# Shaping a minibinder against a bacterial Rep protein

The target is a bacterial Rep protein, or possibly one domain of it.

Target sequence: MVTYLVFDIDRNGAVLAWYDANLPAPYWTSKNPKNGHGHIAYRLKIPFCTSDIANIEPIKYAAAIQSAMIERLKADRGFAGLLTKNPMHPHWQNEFWTEYEYTLDELADHLDLRGHPLRGIGSVGLGRNCELFESVRKWAYRAIRDYWAPNYKRAWNSTVYERVEALNGQFTQPLPVSEVKSISKSIANWTYKHFTPEGFRKSQAKKGAKGGKAGSVESKAKAGAVGGSTSKGGGRPSSYDAELLTQVVSLKDQGYSNRVIAEDLNVSPSTVSKYLKISKE

Starting binder, 89 residues: MDIIEALKKSYGRHEVHANRHKIKNGYMYRLLIYDDDGSGKKLLVQVTSKKPLSEKETIEAFIEALKEQKDKDDEIVKEVIEKLEELLK

The two are predicted to dock like this:
Amino acid sequence: MVTYLVFDIDRNGAVLAWYDANLPAPYWTSKNPKNGHGHIAYRLKIPFCTSDIANIEPIKYAAAIQSAMIERLKADRGFAGLLTKNPMHPHWQNEFWTEYEYTLDELADHLDLRGHPLRGIGSVGLGRNCELFESVRKWAYRAIRDYWAPNYKRAWNSTVYERVEALNGQFTQPLPVSEVKSISKSIANWTYKHFTPEGFRKSQAKKGAKGGKAGSVESKAKAGAVGGSTSKGGGRPSSYDAELLTQVVSLKDQGYSNRVIAEDLNVSPSTVSKYLKISKE
Amino acid sequence: MDIIEALKKSYGRHEVHANRHKIKNGYMYRLLIYDDDGSGKKLLVQVTSKKPLSEKETIEAFIEALKEQKDKDDEIVKEVIEKLEELLK
């Protein structure tokens, strides 16, 4: 549950960095009297959960906003911020600026979110949550297949926890153990519900039935048929594959991401996206 | 009349920060006044709008927002509200 976004600024004049960057006024700032470093805290109108994979899209949005604000403030990337705790330092000089509580949309109105949040081992803030959700879900799509037998849910839970813990340990600034436990429980429950033997059997049956396909001209999607031509080359009439379309749609309906679908079907993510658009015509 | 200059004349303040900022999606208007001792403490008003506001609209938005704040009864805030209302006449 996140109520505050807190930024640490490791330089003189830190508590006015929001003003100098033309960002909206924070709820409060705290200044370390020894060195002029400080914290800048924004209060959120609508708190949200950071440990539930079902809420990954709001978490990605918040992560992008947090990442963009870190860049604009030139804030410390290693400071995770106190997202839910008392934001005030008891021994620093505190200043209150506004009682206004921002929505994420209101903060985003000030920001260019392109390229945010940063990815990979250097992820900070909420980007770590996003990285864990995406990496562990991608791994789980295949790994869960050994755990569908009765009474294997506890073993699945433990295996997911070990995977999340190992990936979390690779971050420059790992998440706390309590958050690792919450994230891993959410991923394990969600993947067990959504990555099912039925969906896997449908995917395998479709791969086994897959055959070669002659190239032709392609007009538009009908009963699952599409040409990508081209031109010409047309060739692959073009690469349209009615079996692939059915597989892509089936996996998408089961809740798999475009990246997971692409990896499972051995095609590019752009091919998956193309086929999903075709399916909606 | 320039809102900044009118407020400086009324308060004798050393520094007044008031401006309009183009933000990614709209405009932000705010007024920050430092106390006479130079502390720089008071954000008097901050508003955003998707479209640019006229001077009259900006003054009206500032008055409305200030009257809704918990500090509306502070002597400085009451004086600013009165001066902004006078600028509308």

The target site includes helical residues W18, Y19, D109 and H110, a loop running from N22 to A25, and a strand carrying E95 and F96 that leads into W97. The binder faces it with three strands and nearby loops.

All structures and outcomes here are a model's predictions, plausible but unmeasured. Each design mutates the best binder so far, called the template.

## The loop beside target D109 and its flanking strands

Design 1 changes I to T at position 23 and N to Q at position 25. Swapped into the starting binder, the pair boosts predicted binding and gives a new template. Binder I23 rests against target D109 and H110, whereas the smaller threonine only grazes them. Binder Q25 still touches D109 but lacks the hydrogen bonds of N25. The binder also shifts, bringing its Y34 against target L16 and W97 while its Q46 lets go of P24 and A25, so the gain may come from repositioning.

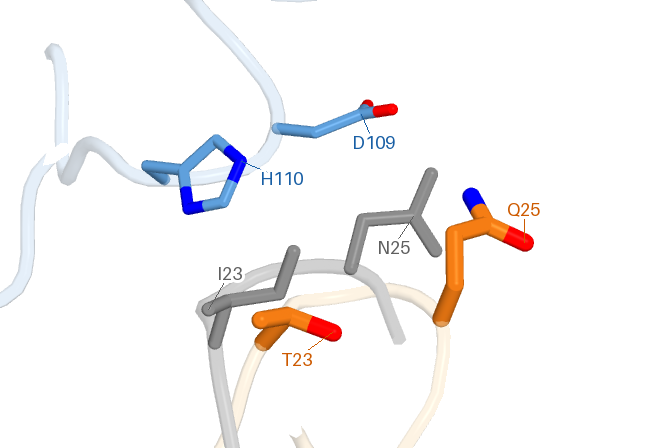
I to T at position 23 and N to Q at position 25, with old side chains gray, new ones orange, and target D109 and H110 blue. Throughout, dashed lines are the polar contacts of just the one model drawn; the discussion ignores those that don't recur across predictions.

Design 2 changes N to H at position 19 and R to E at position 30. The target is predicted to associate with it far less readily than with the template, and no reliable pose emerges. In the template, both residues hydrogen-bond to target N22, and binder R30 also bonds to the backbone of target Y19 and L23. Glutamate cannot donate hydrogen bonds as arginine does, which may contribute.

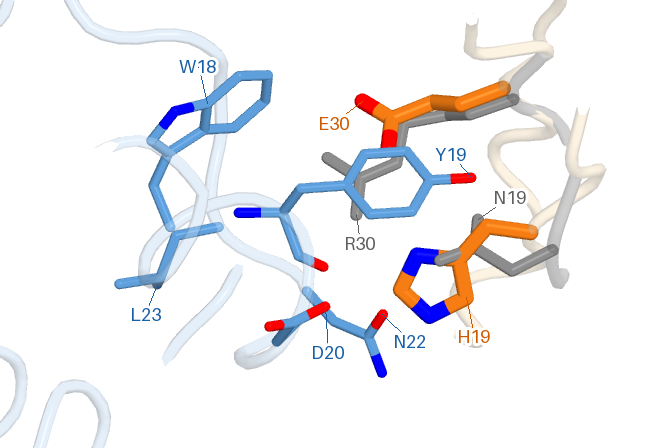
R to E at position 30 and N to H at position 19, overlaid on the template pose near target Y19, N22 and L23.

Design 3 changes K to R at position 24, Q to P at position 25 and S to T at position 39. Compared with the template, it is predicted to reduce affinity sharply, and its placement is uncertain. Binder K24 normally makes a backbone-to-backbone hydrogen bond with target D109, which Q25 also touches, while binder S39 only brushes target Q93. Proline restricts the backbone and may distort the loop facing D109.

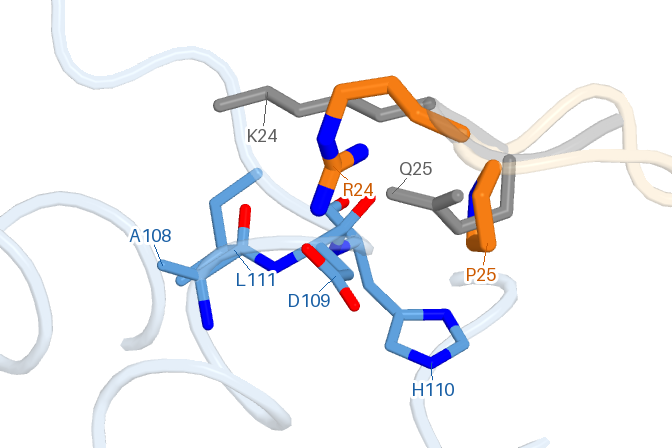
K to R at position 24 and Q to P at position 25, overlaid on the template pose near target A108 through L111.

Design 4 changes M to Y at position 28 and R to K at position 30. Set against the template, it is a far weaker predicted binder, with no dependable pose. Binder M28 had leaned on target H110, where a rigid ring might fit less easily. Lysine keeps the charge of binder R30 but lacks its branched hydrogen-bonding group. Either change could be responsible.

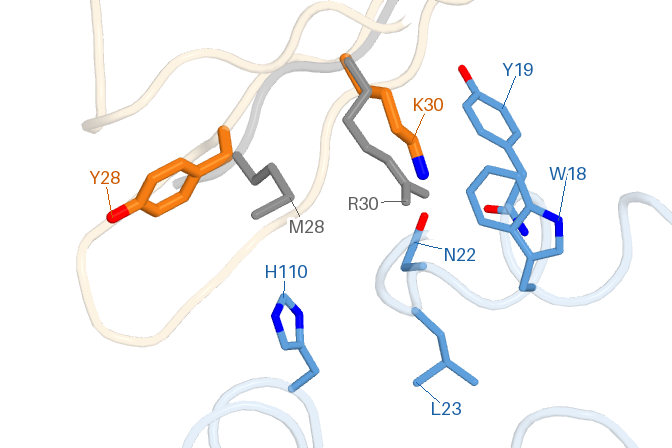
R to K at position 30 and M to Y at position 28, overlaid on the template pose near target Y19, L23 and H110.

Design 5 changes H to S at position 17 and N to I at position 19. Predicted binding deteriorates greatly, and the model cannot place the binder with confidence. Serine may be too short to reach target Y19 as binder H17 does, and the isoleucine side chain cannot reproduce the hydrogen bond from binder N19 to target N22. Design 1 remains the template.

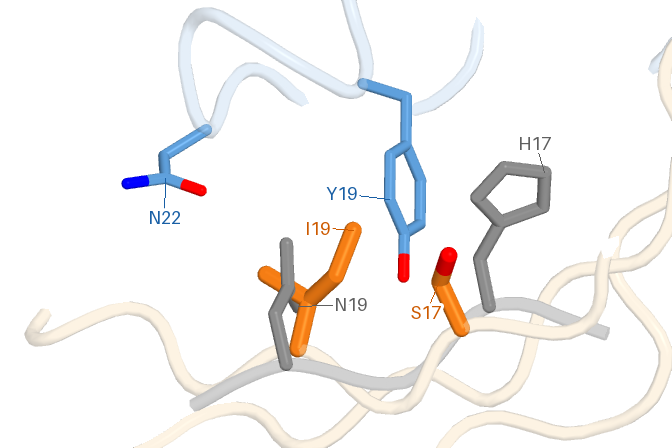
N to I at position 19 and H to S at position 17, overlaid on the template pose near target Y19 and N22.

Design 6, with H to R at position 21 and Q to K at position 25, is a stronger predicted hit and becomes the template. Binder H21 merely touches target N22, whereas arginine adds a hydrogen bond. Binder K25 keeps the contact with target D109 and bonds to it through its own backbone. Positive charge plausibly suits that acidic neighbor, but neither mutation can be credited alone.

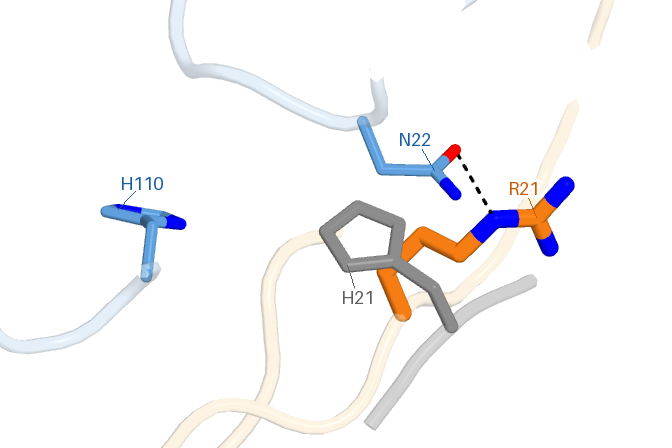
H to R at position 21, with target N22 and H110.

Design 7 changes K to N at position 25 and M to W at position 28. Placed in the template, these mutations impair predicted binding. Binder N25 adds a hydrogen bond to target D109, and W28 reaches target L23 as well as methionine's partners, P24 and H110. However, hydrogen bonds from binder N19 to target Y19 and from binder K24 to target L111 disappear, perhaps outweighing the local gains.

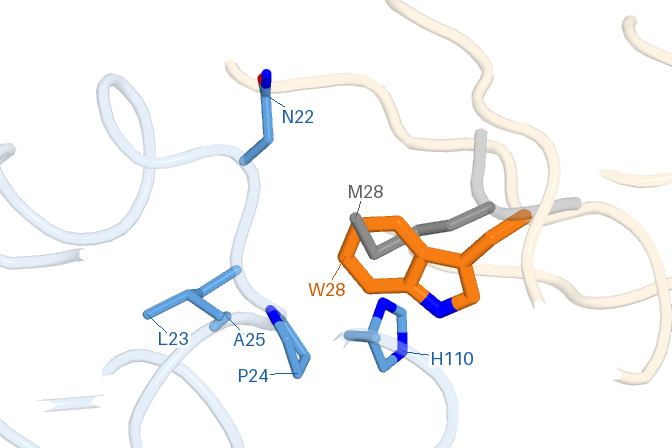
M to W at position 28, with target L23, P24 and H110.

## The strands facing target Y19, P24 and Y102

Design 8 changes T to K at position 23, L to M at position 44 and Q to L at position 46. It is expected to associate far less readily than the template. There, binder T23 hydrogen-bonds to target D109, L44 lies against target W18 and W97, and Q46 again touches target P24 while bonding to Y102 and the A25 backbone. After mutation, binder K23 and L46 hold no steady contact, M44 only skims the surface, and the pose shifts.

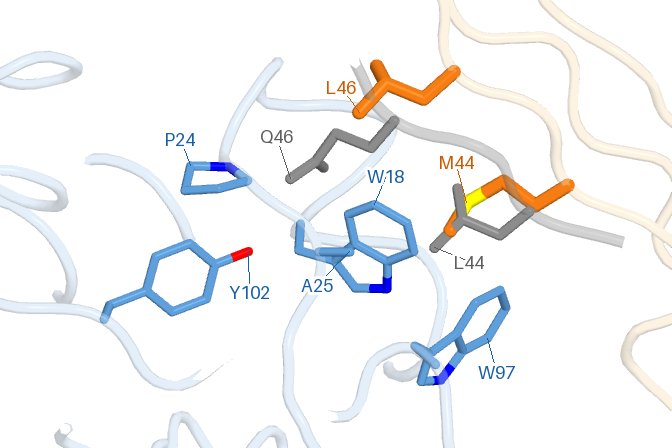
L to M at position 44 and Q to L at position 46, with target W18, P24, A25, W97 and Y102.

Design 9 changes N to F at position 19 and L to W at position 44. Relative to the template, it is predicted to reduce affinity. Binder F19 trades a hydrogen bond to target Y19 for packing, while W44 adds contacts with target Y19, A25 and the W97 backbone. Meanwhile, binder T23 and K24 lose their hydrogen bonds to target D109, suggesting that the bulky rings fit at the loop's expense.

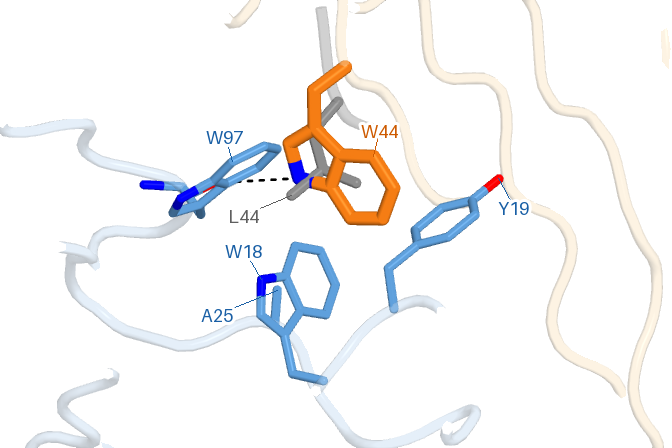
L to W at position 44, with target W18, Y19, A25 and W97.

Design 10 changes T to F at position 23 and Q to E at position 46. It is modelled as a much weaker binder than the template, without a trustworthy pose. Phenylalanine lacks the hydroxyl that threonine offers target D109. Glutamate keeps glutamine's shape but replaces its hydrogen-bond donor with a negative charge, which may suit target A25 and Y102 poorly.

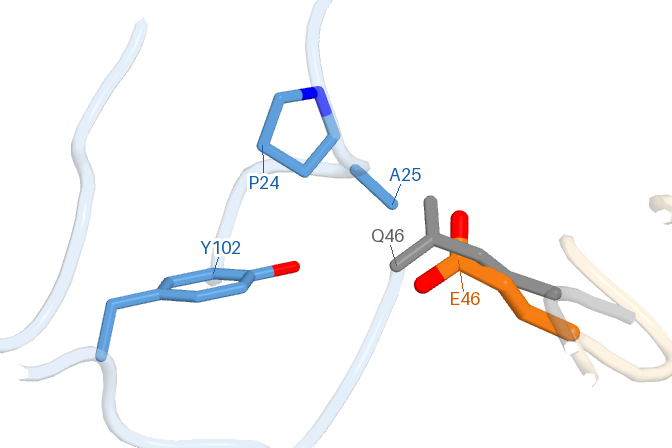
Q to E at position 46, with target P24, A25 and Y102.

Design 11 changes E to I at position 15 and M to G at position 28. Computed binding falls steeply, and no clear placement results. Binder E15 hardly reaches target L16, whereas M28 nestles against target P24 and H110. Glycine removes that side chain and tends to destabilize strands, a plausible but unisolated cause.

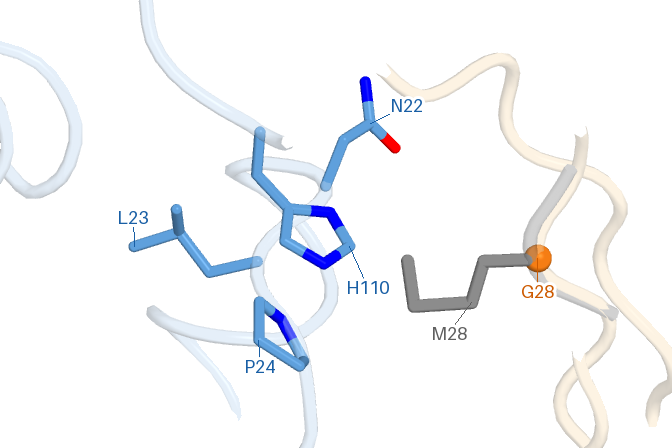
M to G at position 28, overlaid on the template pose near target P24 and H110.

Design 12, with Q to M at position 46 and K to H at position 70, is a far weaker predicted hit than the template, and its pose is unresolved. Methionine cannot replace glutamine's hydrogen bonds to target A25 and Y102. Histidine, shorter and mostly neutral, is unlikely to keep the salt bridge between binder K70 and target E99.

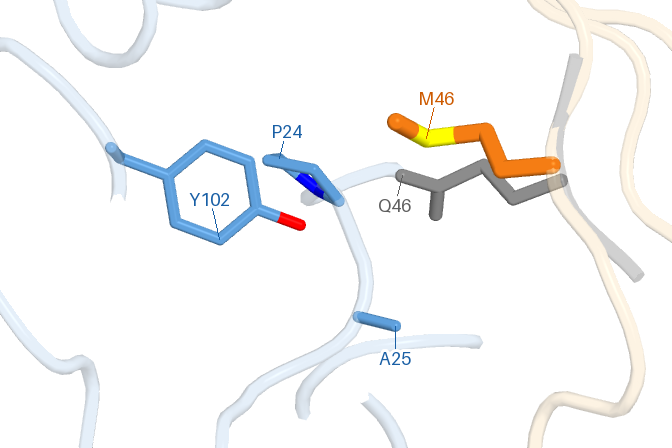
Q to M at position 46, overlaid on the template pose near target P24, A25 and Y102.

## The middle strand and the surface around target W97

Design 13 changes R to L at position 30 and K to F at position 42. Introduced into the template, still design 6, the pair impairs predicted binding. In a shifted pose, binder L30 meets target W18 and Y19, and F42 meets target F96 and W97. Gone are arginine's bonds to the target backbone, along with lysine's salt bridge to target E95 and hydrogen bond to F96. Nonpolar contact apparently does not repay those losses.

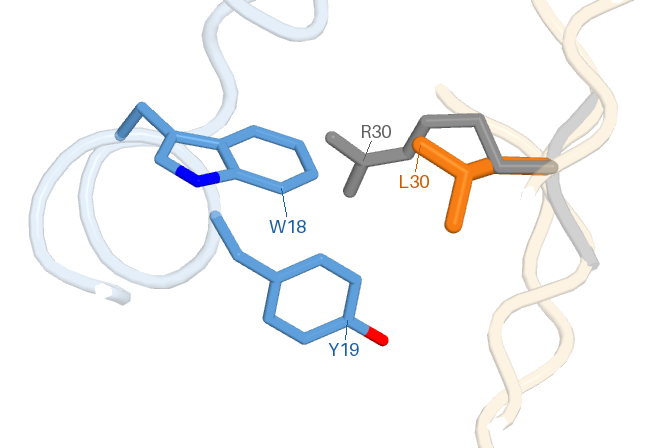
R to L at position 30, with the template overlaid on the new pose near target W18 and Y19.

Design 14 changes T to F at position 23, M to S at position 28 and Q to E at position 46. It is predicted to associate much less readily than the template and, like design 10, cannot be placed reliably. To that design's mutations it adds a small polar serine, which probably cannot cover target P24 and H110 as methionine does.

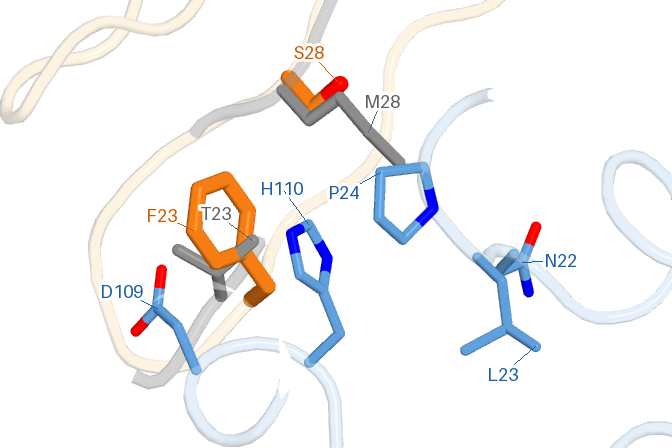
T to F at position 23 and M to S at position 28, overlaid on the template pose near target P24, D109 and H110.

Design 15 changes M to F at position 28 and L to I at position 32. Compared with the template, it is predicted to lose much affinity. Binder F28 retains target H110 but loses P24, while I32 retains target Y19 but loses L16 and W97. A salt bridge from binder D36 to target K31 also goes. Both mutations stay hydrophobic, so shape seems to matter here.

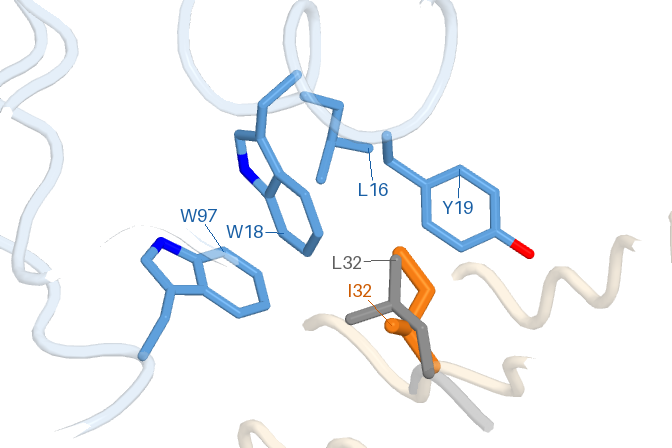
L to I at position 32, with target L16, W18, Y19 and W97.

Design 16 changes T to F at position 23, Y to L at position 34 and K to P at position 41. Set against the template, it is a stronger predicted binder, and all three mutations are kept. Binder P41 settles against target F96 and W97, where lysine made no lasting contact. Binder L34 keeps tyrosine's contacts with target L16 and W97 but drops V15 and E95. Binder F23 lies against target D109 and H110 without threonine's hydrogen bond. The new proline packing may help, although the credit cannot be divided. Since F23 is tolerated here, suspicion in design 10 falls on binder E46.

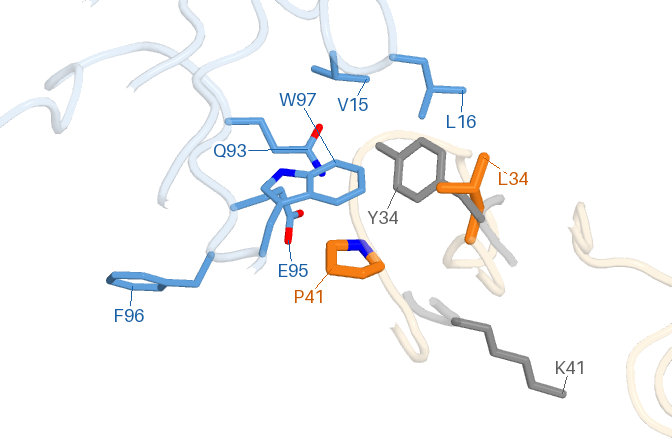
Y to L at position 34 and K to P at position 41, with target L16, E95, F96 and W97.

## The whole interface

Design 16 is the best overall, with far better predicted binding than the start. It carries the new residues R21, F23, K25, L34 and P41.

Its sequence: MDIIEALKKSYGRHEVHANRRKFKKGYMYRLLILDDDGSGPKLLVQVTSKKPLSEKETIEAFIEALKEQKDKDDEIVKEVIEKLEELLK

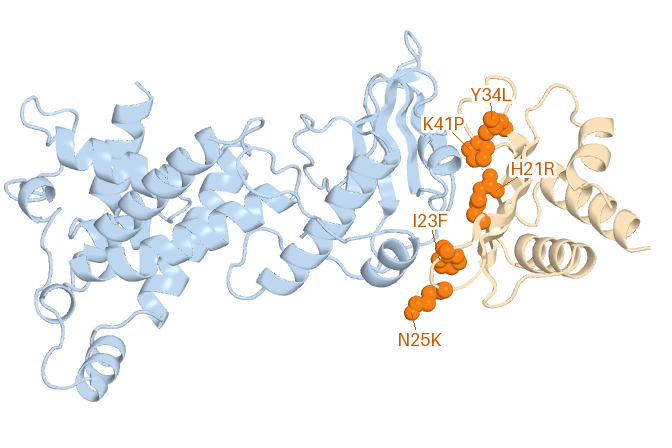
The final complex, with the target pale blue, the binder pale orange and side chains that differ from the start as orange spheres.

The predictions favor hydrogen-bond donors on the binder's strands: R30 for the backbone of target Y19 and L23, Q46 for target A25 and Y102, N19 for target Y19, and R21 for target N22. They also favor a loop that pairs the backbone of binder K24 with target D109, and a positive charge at binder position 70 opposite target E99.

The favored nonpolar contacts are a flexible binder M28 against target P24 and H110, binder F23 against target D109 and H110, and binder L32, L34, P41 and L44 around target W97.

Because the mutations come in groups, each preference is an inference. With that caution, the predictions argue against acidic or nonpolar side chains at binder positions 30 and 46, aromatic or very small ones at 28, and extra bulk that costs hydrogen bonds elsewhere.